A binder for this site had to cover exposed leucine, isoleucine and tyrosine side chains while also accommodating the acidic and polar groups among them, which are costly to bury without a partner. The site lay on a mostly helical surface of a DUF7674 domain-containing protein from Cytophagales, and the binder was a nanobody.

Target sequence: MNFIIVKPQLSKEELIELIIKEFPPTKEDILDEIYEGLIHLQVGVLADYTNQCIQKSRFDEVSRIFQFFDAVIDKVDSETDNAFYVSFLEHIDMDDGSNKQNEAIKLLPKKYLEAYKGLRNFS

Starting nanobody: EVQLVESGGGLVQTGGSLRLSCTASGSITSFYFMGWYRQVPGTQYELVAGILSDGSAIYEDSVKGRFTISRDNAKNTLYLQMNSLKPEDTGMYYCAGKRRGQPKLSWGQGTQVTVSS

The two are predicted to dock like this:
């Protein structure tokens, strides 16, 4: 049996640099030395930022965040992929029926909706 | 507010064992990450071990195979079993936890671990 090894195109370090470049308000929290080596906590900062943007009706920024997620998710390693689902996507509040959250979920690419709903049901 | 209180530190000989406990004043299931950090005065804080809500654990390389992190949700307690202790494990050990939507970790006050030659 031949093993197929799939290499990620982005290392964890490269991903973190890209998040900081694209979303500068996350920089201080993501680079906290306490979070070093803890990709789930680092990716969770992006979820916190997304929730803040939703509450402030900054939907252009929410759209940019979801397009960033869509652009990188197939390029990261398996641990980081898991973090994007259980510490980013699952942590975004888009299901309480409010106008702001209803607007936000429309911006999530449709291919992630089933996963999002599944994650929120188990939370 | 959930408060975290550590216990179980002390003085032990090289090769000995200690079990640290961290008891929460409320439910620890509200933390999606909990961990133990240590600090020797004049150095940076170092993650020793972490545990996610799904039970998966992360260990610093120098403690792998010697330390085991666990949590008991019914007792609202996080544990660190420390075996085969070395003098370089000496330090102040802190329990910490991260909740969704909270910008910073919640921290305990620390418990001293001293490993003598």
């Amino acid at each position: 049996m031949n093993f197929i090894i799939v290499k990620p195109q982005l290392s964890k370090e490269e991903l973190i640099e890209l998040i900081i470049k694209e979303f500068p308000p996350t920089k201080e929290d993501i680079l906290d030395e306490i979070y070093e080596g803890l990709i789930h906590l680092q990716v969770g900062v992006l979820a916190d930022y997304t929730n803040q943007c939703i509450q402030k009706s900054r939907f252009d920024e929410v759209s940019r965040i979801f397009q960033f997620f869509d652009a990188v998710i197939d390029k990261v390693d398996s641990e980081t992929d898991n973090a994007f689902y259980v510490s980013f996507l699952e942590h975004i509040d888009m299901d309480d029926g409010s106008n702001k959250q209803n607007e936000a979920i429309k911006l999530l690419p449709k291919k992630y909706l089933e996963a999002y709903k599944g994650l929120r049901n188990f939370s | 507010e959930v408060q975290l209180v550590e216990s179980g530190g002390g003085l032990v000989q090289t090769g000995g064992s200690l079990r640290l406990s961290c008891t929460a004043s409320g439910s620890i299931t509200s933390f999606y990450f909990m961990g133990w950090y240590r600090q020797v005065p004049g150095t940076q804080y170092e993650l020793v071990a972490g545990i996610l809500s799904d039970g998966s654990a992360i260990y610093e390389d120098s403690v792998k195979g010697r330390f085991t992190i666990s949590r008991d949700n019914a007792k609202n307690t996080l544990y660190l079993q420390m075996n085969s202790l070395k003098p370089e494990d000496t330090g102040m050990y802190y329990c910490a936890g991260k909740r969704r939507g909270q910008p910073k970790l919640s921290w305990g006050q620390g418990t001293q671990v001293t490993v003598s030659s």

All structures and outcomes here were computed, so statements about binding reflect predicted interface quality, untested by experiment. Residues are numbered sequentially along each chain, not by an antibody scheme. In each round, a script made replacements in the running best, which at first was the starting nanobody.

Round 1 tried Phe33Leu in CDR1, where phenylalanine had rested against the target's Leu38 and Leu41. In comparison to the running best, the variant showed a loss of predicted affinity. It could not be placed reliably on the target, but leucine probably covered less of the leucine pair than the ring had.

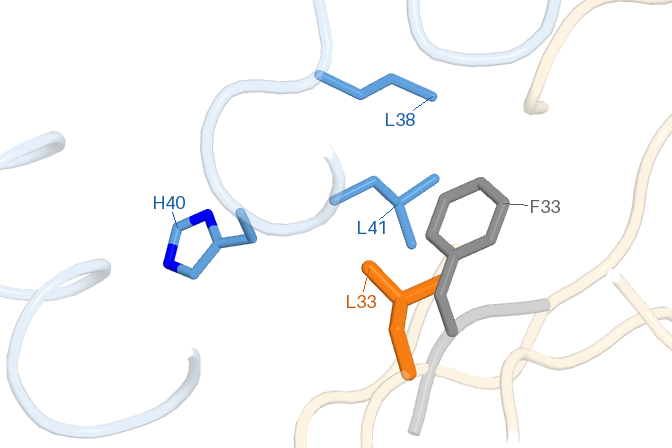
Phe33Leu is shown with the old side chain in gray, the new one in orange, and target residues Leu38, His40 and Leu41 in blue. Only one of the repeated predictions is pictured each time, with dashes for its possible hydrogen bonds; only those that persist from model to model count as bonds in the text.

Round 2 made Lys98Tyr in CDR3. The lysine had lain against target Leu41 and formed a salt bridge with target Asp48. The replacement was best thought of as a large downgrade to predicted binding. No dependable pose emerged, though losing the positive charge beside the aspartate was a plausible cause.

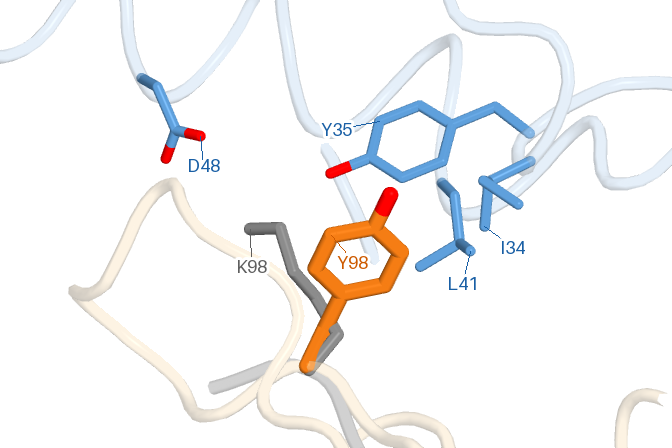
Lys98Tyr is laid onto the earlier design's pose, beside target Ile34, Tyr35, Leu41 and Asp48.

In round 3, Arg100Phe replaced a CDR3 arginine that had paired with the target's Glu90 and leaned on its His91. The variant's affinity was estimated to be far lower than that of the running best. Its placement was uncertain; presumably a neutral ring could not stand in for the ion pair.

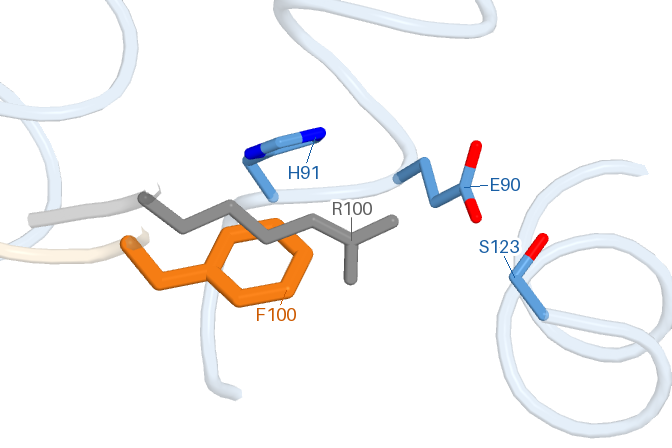
Arg100Phe appears with target Glu90, His91 and Ser123.

Round 4 combined Ile58Leu in CDR2 with Lys98Arg. The isoleucine had only grazed target Leu38, while the lysine had engaged target Leu41 and Asp48. With both in place, predicted binding fell, and no pose could be trusted. Arginine's broader head may have fitted poorly despite keeping the charge, but neither replacement was tested alone.

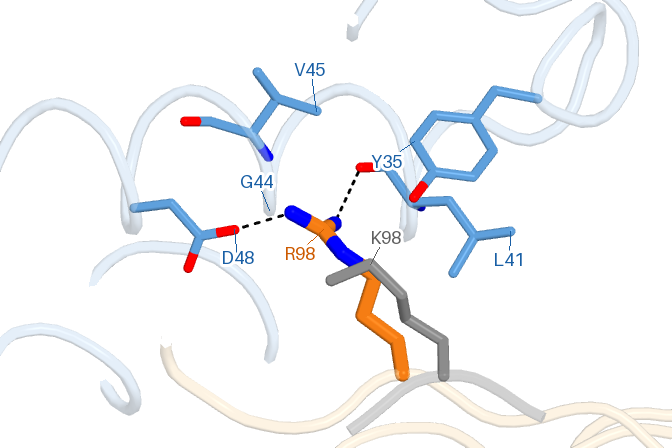
Lys98Arg is drawn among target Tyr35, Leu41, Gly44, Val45 and Asp48.

Round 5 paired Phe33Trp, at the contact with target Leu38 and Leu41, with Leu52Gln, at a CDR2 contact with target His40. Compared with the running best, this binder showed a gain in predicted affinity, and both replacements were carried forward. Each new residue kept the same partners. Elsewhere, binder Ser53 and Asp54 gained hydrogen bonds to target Ser87 and Asn82, respectively, and binder Arg100 gained a salt bridge to target Asp93. Binder Pro103 lost its backbone hydrogen bond to target Tyr35. The larger ring may have covered the leucines better, and an amide may have suited the histidine, but the credit could not be divided.

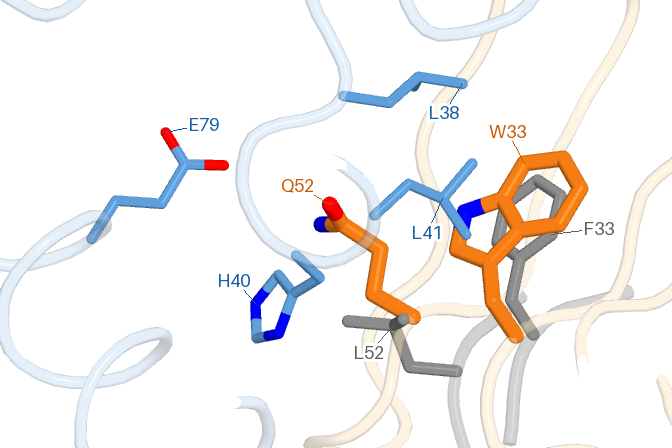
Phe33Trp and Leu52Gln are shown with target Leu38, His40, Leu41 and Glu79.

Round 6 made Trp33Ala and Gln52Thr, changing the residues that met the target's leucine pair and His40. Together they amounted to a large downgrade to modelled binding. The complex was too uncertain to interpret, but alanine probably left the leucines uncovered, and threonine may have added to the cost.

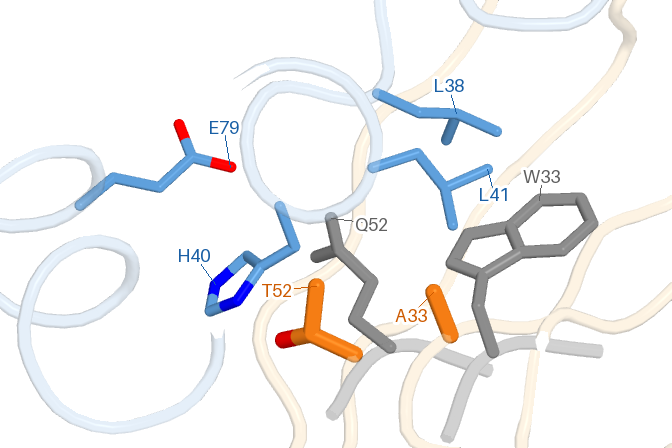
Trp33Ala and Gln52Thr are shown with target Leu38, His40, Leu41 and Glu79.

In round 7, Tyr32Val replaced a CDR1 ring that had spanned target Leu41 and His91. The variant's affinity was estimated to be far below that of the running best. Valine kept only the histidine contact, apparently being too short to reach both. A new salt bridge from binder Lys104 to target Asp32 did not compensate.

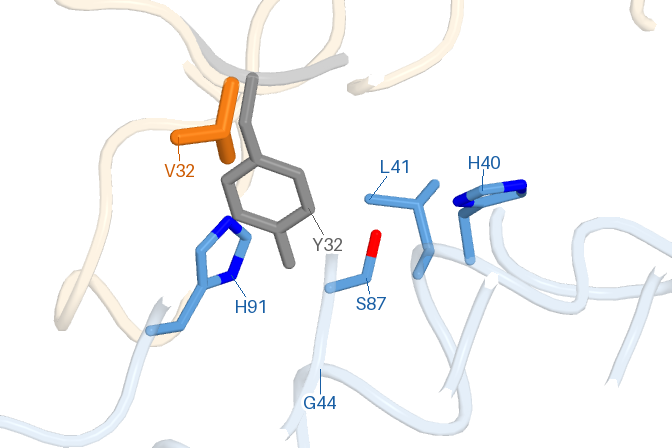
Tyr32Val appears among target His40, Leu41, Gly44, Ser87 and His91.

Round 8 tried Arg100Lys. The arginine had touched target His91 and paired with target Asp93, close to the like charge of target Arg120. With lysine in place, predicted binding rose, and the variant became the running best. Lysine had the same three neighbors, so the contacts did not explain the gain; its smaller charged tip may simply have fitted more easily.

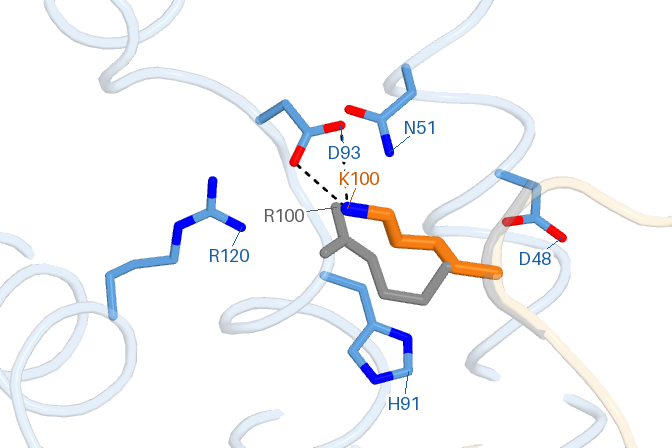
Arg100Lys is drawn with target Asp48, Asn51, His91, Asp93 and Arg120.

Round 9 made Lys104Arg in CDR3, where lysine had just brushed target Tyr35. In comparison to the running best, this binder showed a loss of computed affinity. Arginine made the same marginal contact, leaving the decline unexplained.

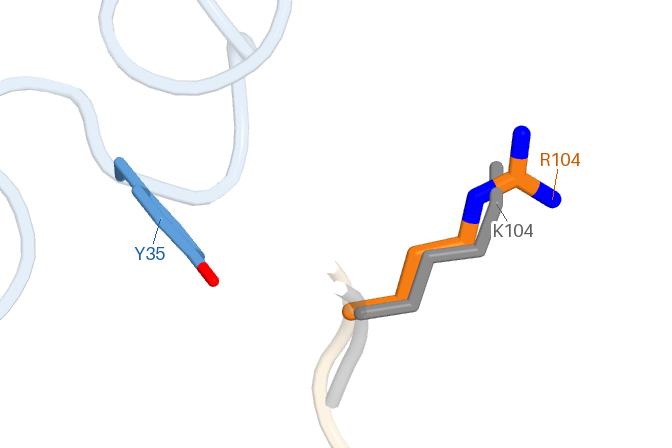
Lys104Arg is shown beside target Tyr35.

Round 10 combined Asp54Ser with Lys100His. The aspartate had hydrogen-bonded to target Asn82, and the lysine had met target His91 and Asp93. The pair counted as a large downgrade to predicted binding and gave no reliable pose. A mostly neutral histidine would pair poorly with aspartate, and serine might fall short of the asparagine, so either could have been responsible.

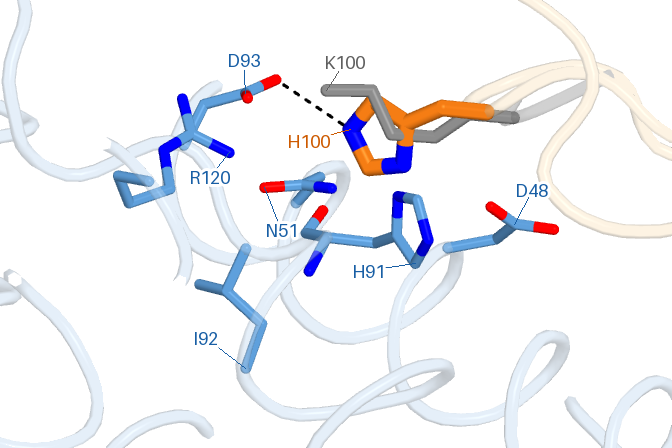
Lys100His appears with target Asp48, Asn51, His91, Ile92, Asp93 and Arg120.

Round 11 joined Tyr32Phe to Gly101Arg in CDR3. The tyrosine had contacted target Leu41 and His91, and the glycine's backbone had hydrogen-bonded to target Asp48. Affinity was estimated to be far lower than that of the running best. Phenylalanine kept both ring contacts, while arginine traded the backbone bond for a salt bridge to target Asp93. Binder Asp54 and Ile58 also settled against target Asn82 and Leu38, respectively. The lost backbone bond or the missing hydroxyl may have outweighed these additions.

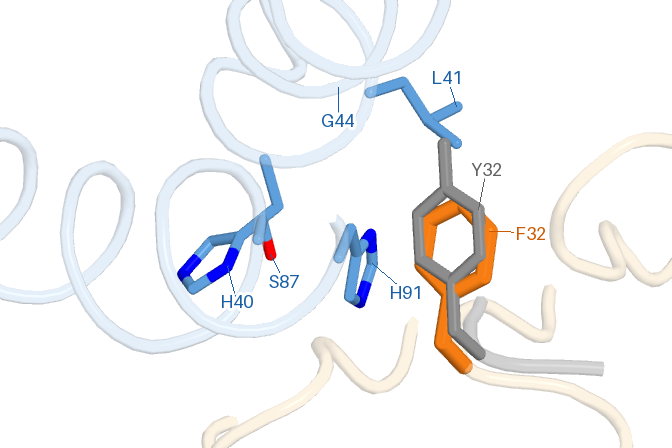
Tyr32Phe is drawn among target His40, Leu41, Gly44, Ser87 and His91.

Round 12 tried Trp33Asp, where the indole had covered target Leu38 and Leu41. With aspartate in place, predicted binding fell steeply. No trustworthy pose was found, but a small, charged group would be a poor partner for two leucines, consistent with a preference for a large nonpolar surface here.

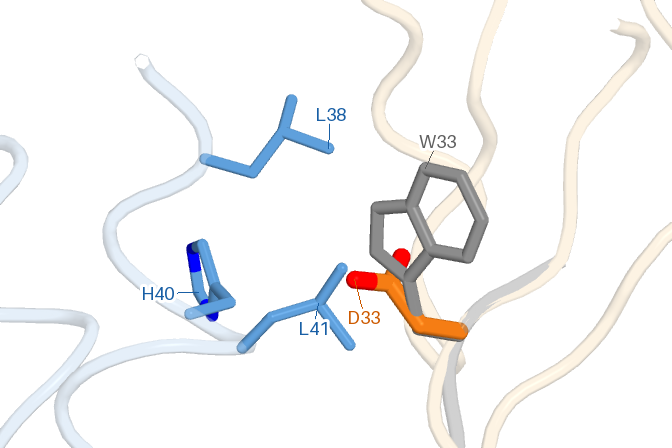
Trp33Asp is laid onto the earlier design's pose, beside target Leu38, His40 and Leu41.

Round 13 made Tyr32Ile and Lys100Arg. Both old residues had touched target His91, with the tyrosine also reaching target Leu41 and the lysine target Asp93. Compared with the running best, the variant showed a large loss of predicted affinity. Isoleucine missed the leucine, as valine had, and arginine hydrogen-bonded to the histidine but lacked the salt bridge. Binder Tyr45 lost its contact with target Ile34, and binder Ser53 its bond to target Ser87. Rounds 7 and 8 suggested that both replacements contributed.

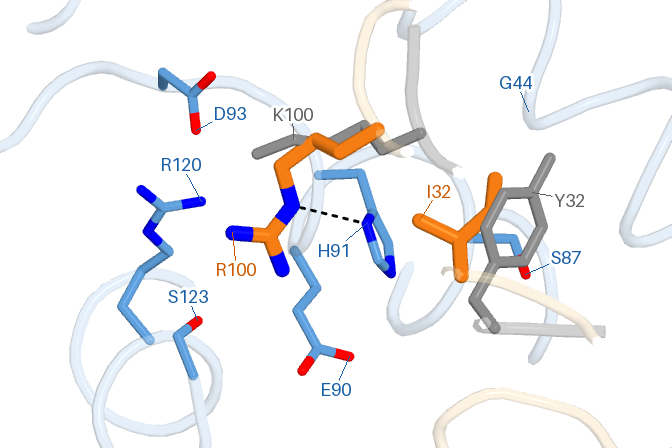
Lys100Arg and Tyr32Ile appear with target Gly44, Ser87, Glu90, His91, Asp93, Arg120 and Ser123.

Round 14 tried Gly101Asn, at the residue whose backbone bonded to target Asp48. It proved an upgrade to predicted binding and was carried forward. Asparagine preserved that bond while nestling against target Asn51 and hydrogen-bonding to it, and binder Gln44 regained a hydrogen bond to target Glu33 seen in the starting design. The amide probably helped by adding a polar partner without sacrificing the existing one.

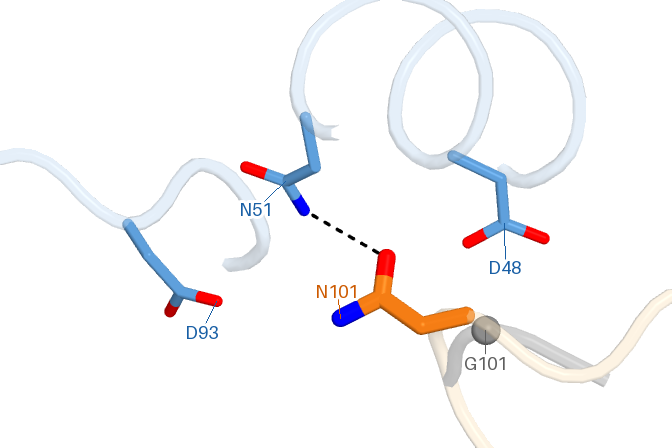
Gly101Asn is shown with target Asp48, Asn51 and Asp93.

Round 15 combined Ser53Ala with Lys98Val. The serine had touched target Val86 and hydrogen-bonded to target Ser87; the lysine had engaged target Leu41 and Asp48. The variant's estimated affinity was far below that of the running best. Alanine made no lasting contact, and valine met target Tyr35 and Leu41 with no salt bridge. The hydrogen bonds from binder Gln44 and Asp54 also disappeared. Nonpolar contact seemingly could not repay the combined polar losses.

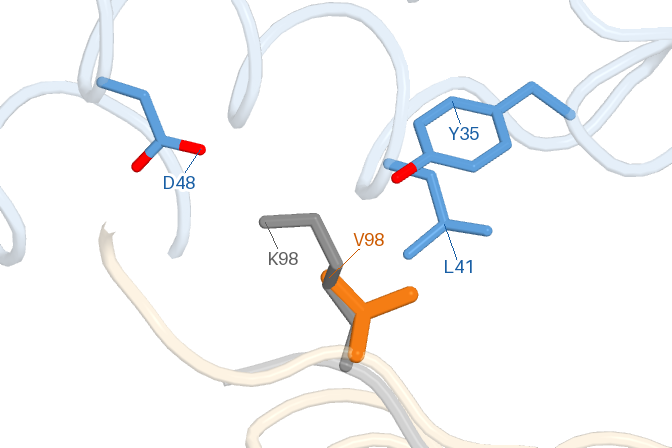
Lys98Val is drawn beside target Tyr35, Leu41 and Asp48.

Round 16 made Ser30Ile at a CDR1 position with no consistent target contact. With isoleucine in place, predicted binding stayed about level, and serine was retained. Isoleucine found no partner either, which probably explained the indifference.

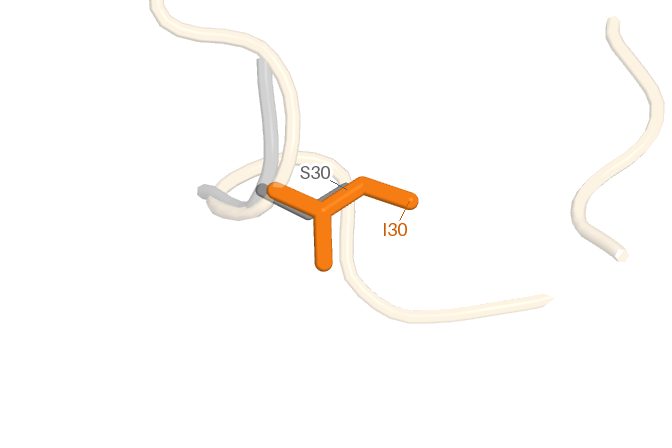
Ser30Ile is shown with no target residue near enough to draw.

Round 17 paired Lys98Ile with Asn101Arg. Both old residues had engaged target Asp48, with the lysine also on target Leu41 and the asparagine on target Asn51. In comparison to the running best, this binder showed a large loss of predicted affinity. Its pose was unresolved, but disturbing both partners of the aspartate was a likely cause.

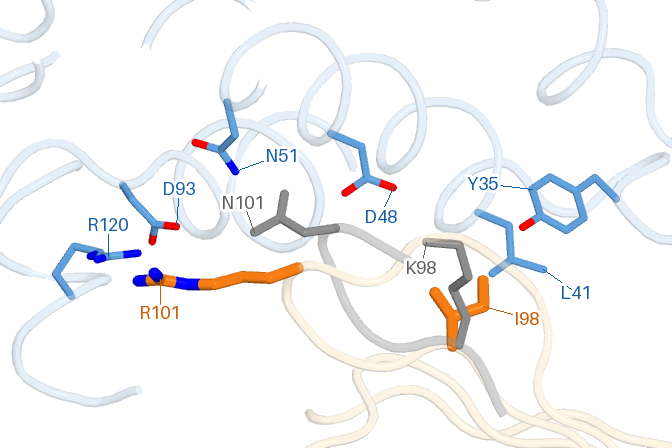
Asn101Arg and Lys98Ile are laid onto the earlier design's pose, with target Tyr35, Leu41, Asp48, Asn51, Asp93 and Arg120.

Round 18 made Gln52Val and Arg99Gln. The glutamine had rested on target His40, while the CDR3 arginine had no regular partner. The pair was best read as neutral for predicted binding and was not kept. Valine still touched the histidine, and the new glutamine stayed free. Binder Ile58 gained contact with target Leu38 as binder Ser53 lost its bond to target Ser87, changes that may have offset each other.

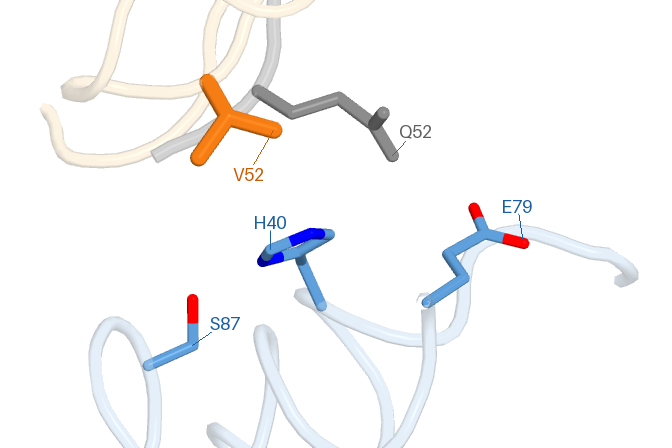
Gln52Val appears with target His40, Glu79 and Ser87.

Round 19 tried Arg99Gln alone, replacing the same unengaged arginine. Affinity was estimated to be close to that of the running best, which stayed unchanged. Glutamine again made no sustained contact. This result suggested that Gln52Val had also been roughly neutral.

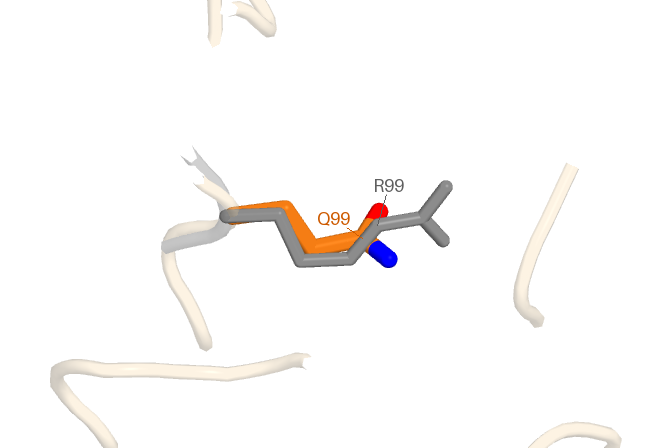
Arg99Gln is shown with no target residue near enough to draw.

The best design overall came from round 14 and carried Phe33Trp, Leu52Gln, Arg100Lys and Gly101Asn. It was predicted to bind far better than the starting nanobody, with a confidently modelled interface.

Final nanobody: EVQLVESGGGLVQTGGSLRLSCTASGSITSFYWMGWYRQVPGTQYELVAGIQSDGSAIYEDSVKGRFTISRDNAKNTLYLQMNSLKPEDTGMYYCAGKRKNQPKLSWGQGTQVTVSS

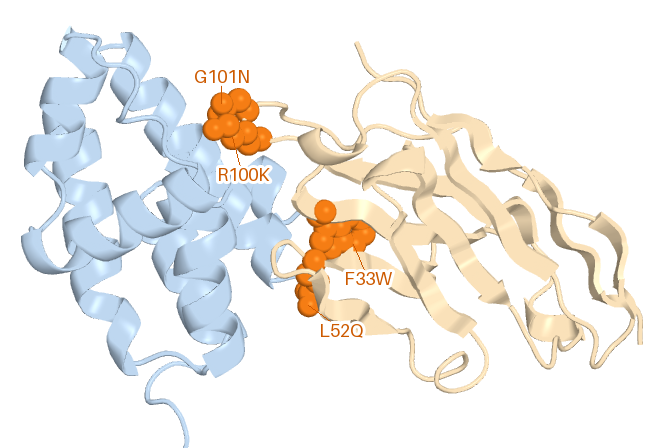
The whole final complex shows the target in pale blue, the binder in pale orange, and side chains that differ from the start as orange spheres.

The predictions favored aromatic rings over the target's leucines: binder Trp33 on Leu38 and Leu41, and binder Tyr32 spanning target Leu41 and His91. Around these, they favored closely matched polar groups. Binder Lys98 paired with target Asp48, binder Lys100 with target Asp93, and binder Asn101 bonded to target Asn51 while its backbone held Asp48. Binder Ser53 and Asp54 added hydrogen bonds to target Ser87 and Asn82, though neither was replaced alone. The binder's Tyr37, Tyr45, Leu105 and Trp107 gathered around target Ile34, a patch that was never varied.

Binder positions 30 and 99 tolerated the replacements tried, and position 52 appeared to accept valine as well as glutamine. The predictions argued against smaller or charged side chains at binder position 33, branched aliphatic ones at 32, and loss of the positive charge at 98 or 100. Nor did they favor arginine as a general answer to this acidic surface: it trailed lysine at 100 and 104, and every paired replacement that put it at 98 or 101 lowered predicted binding.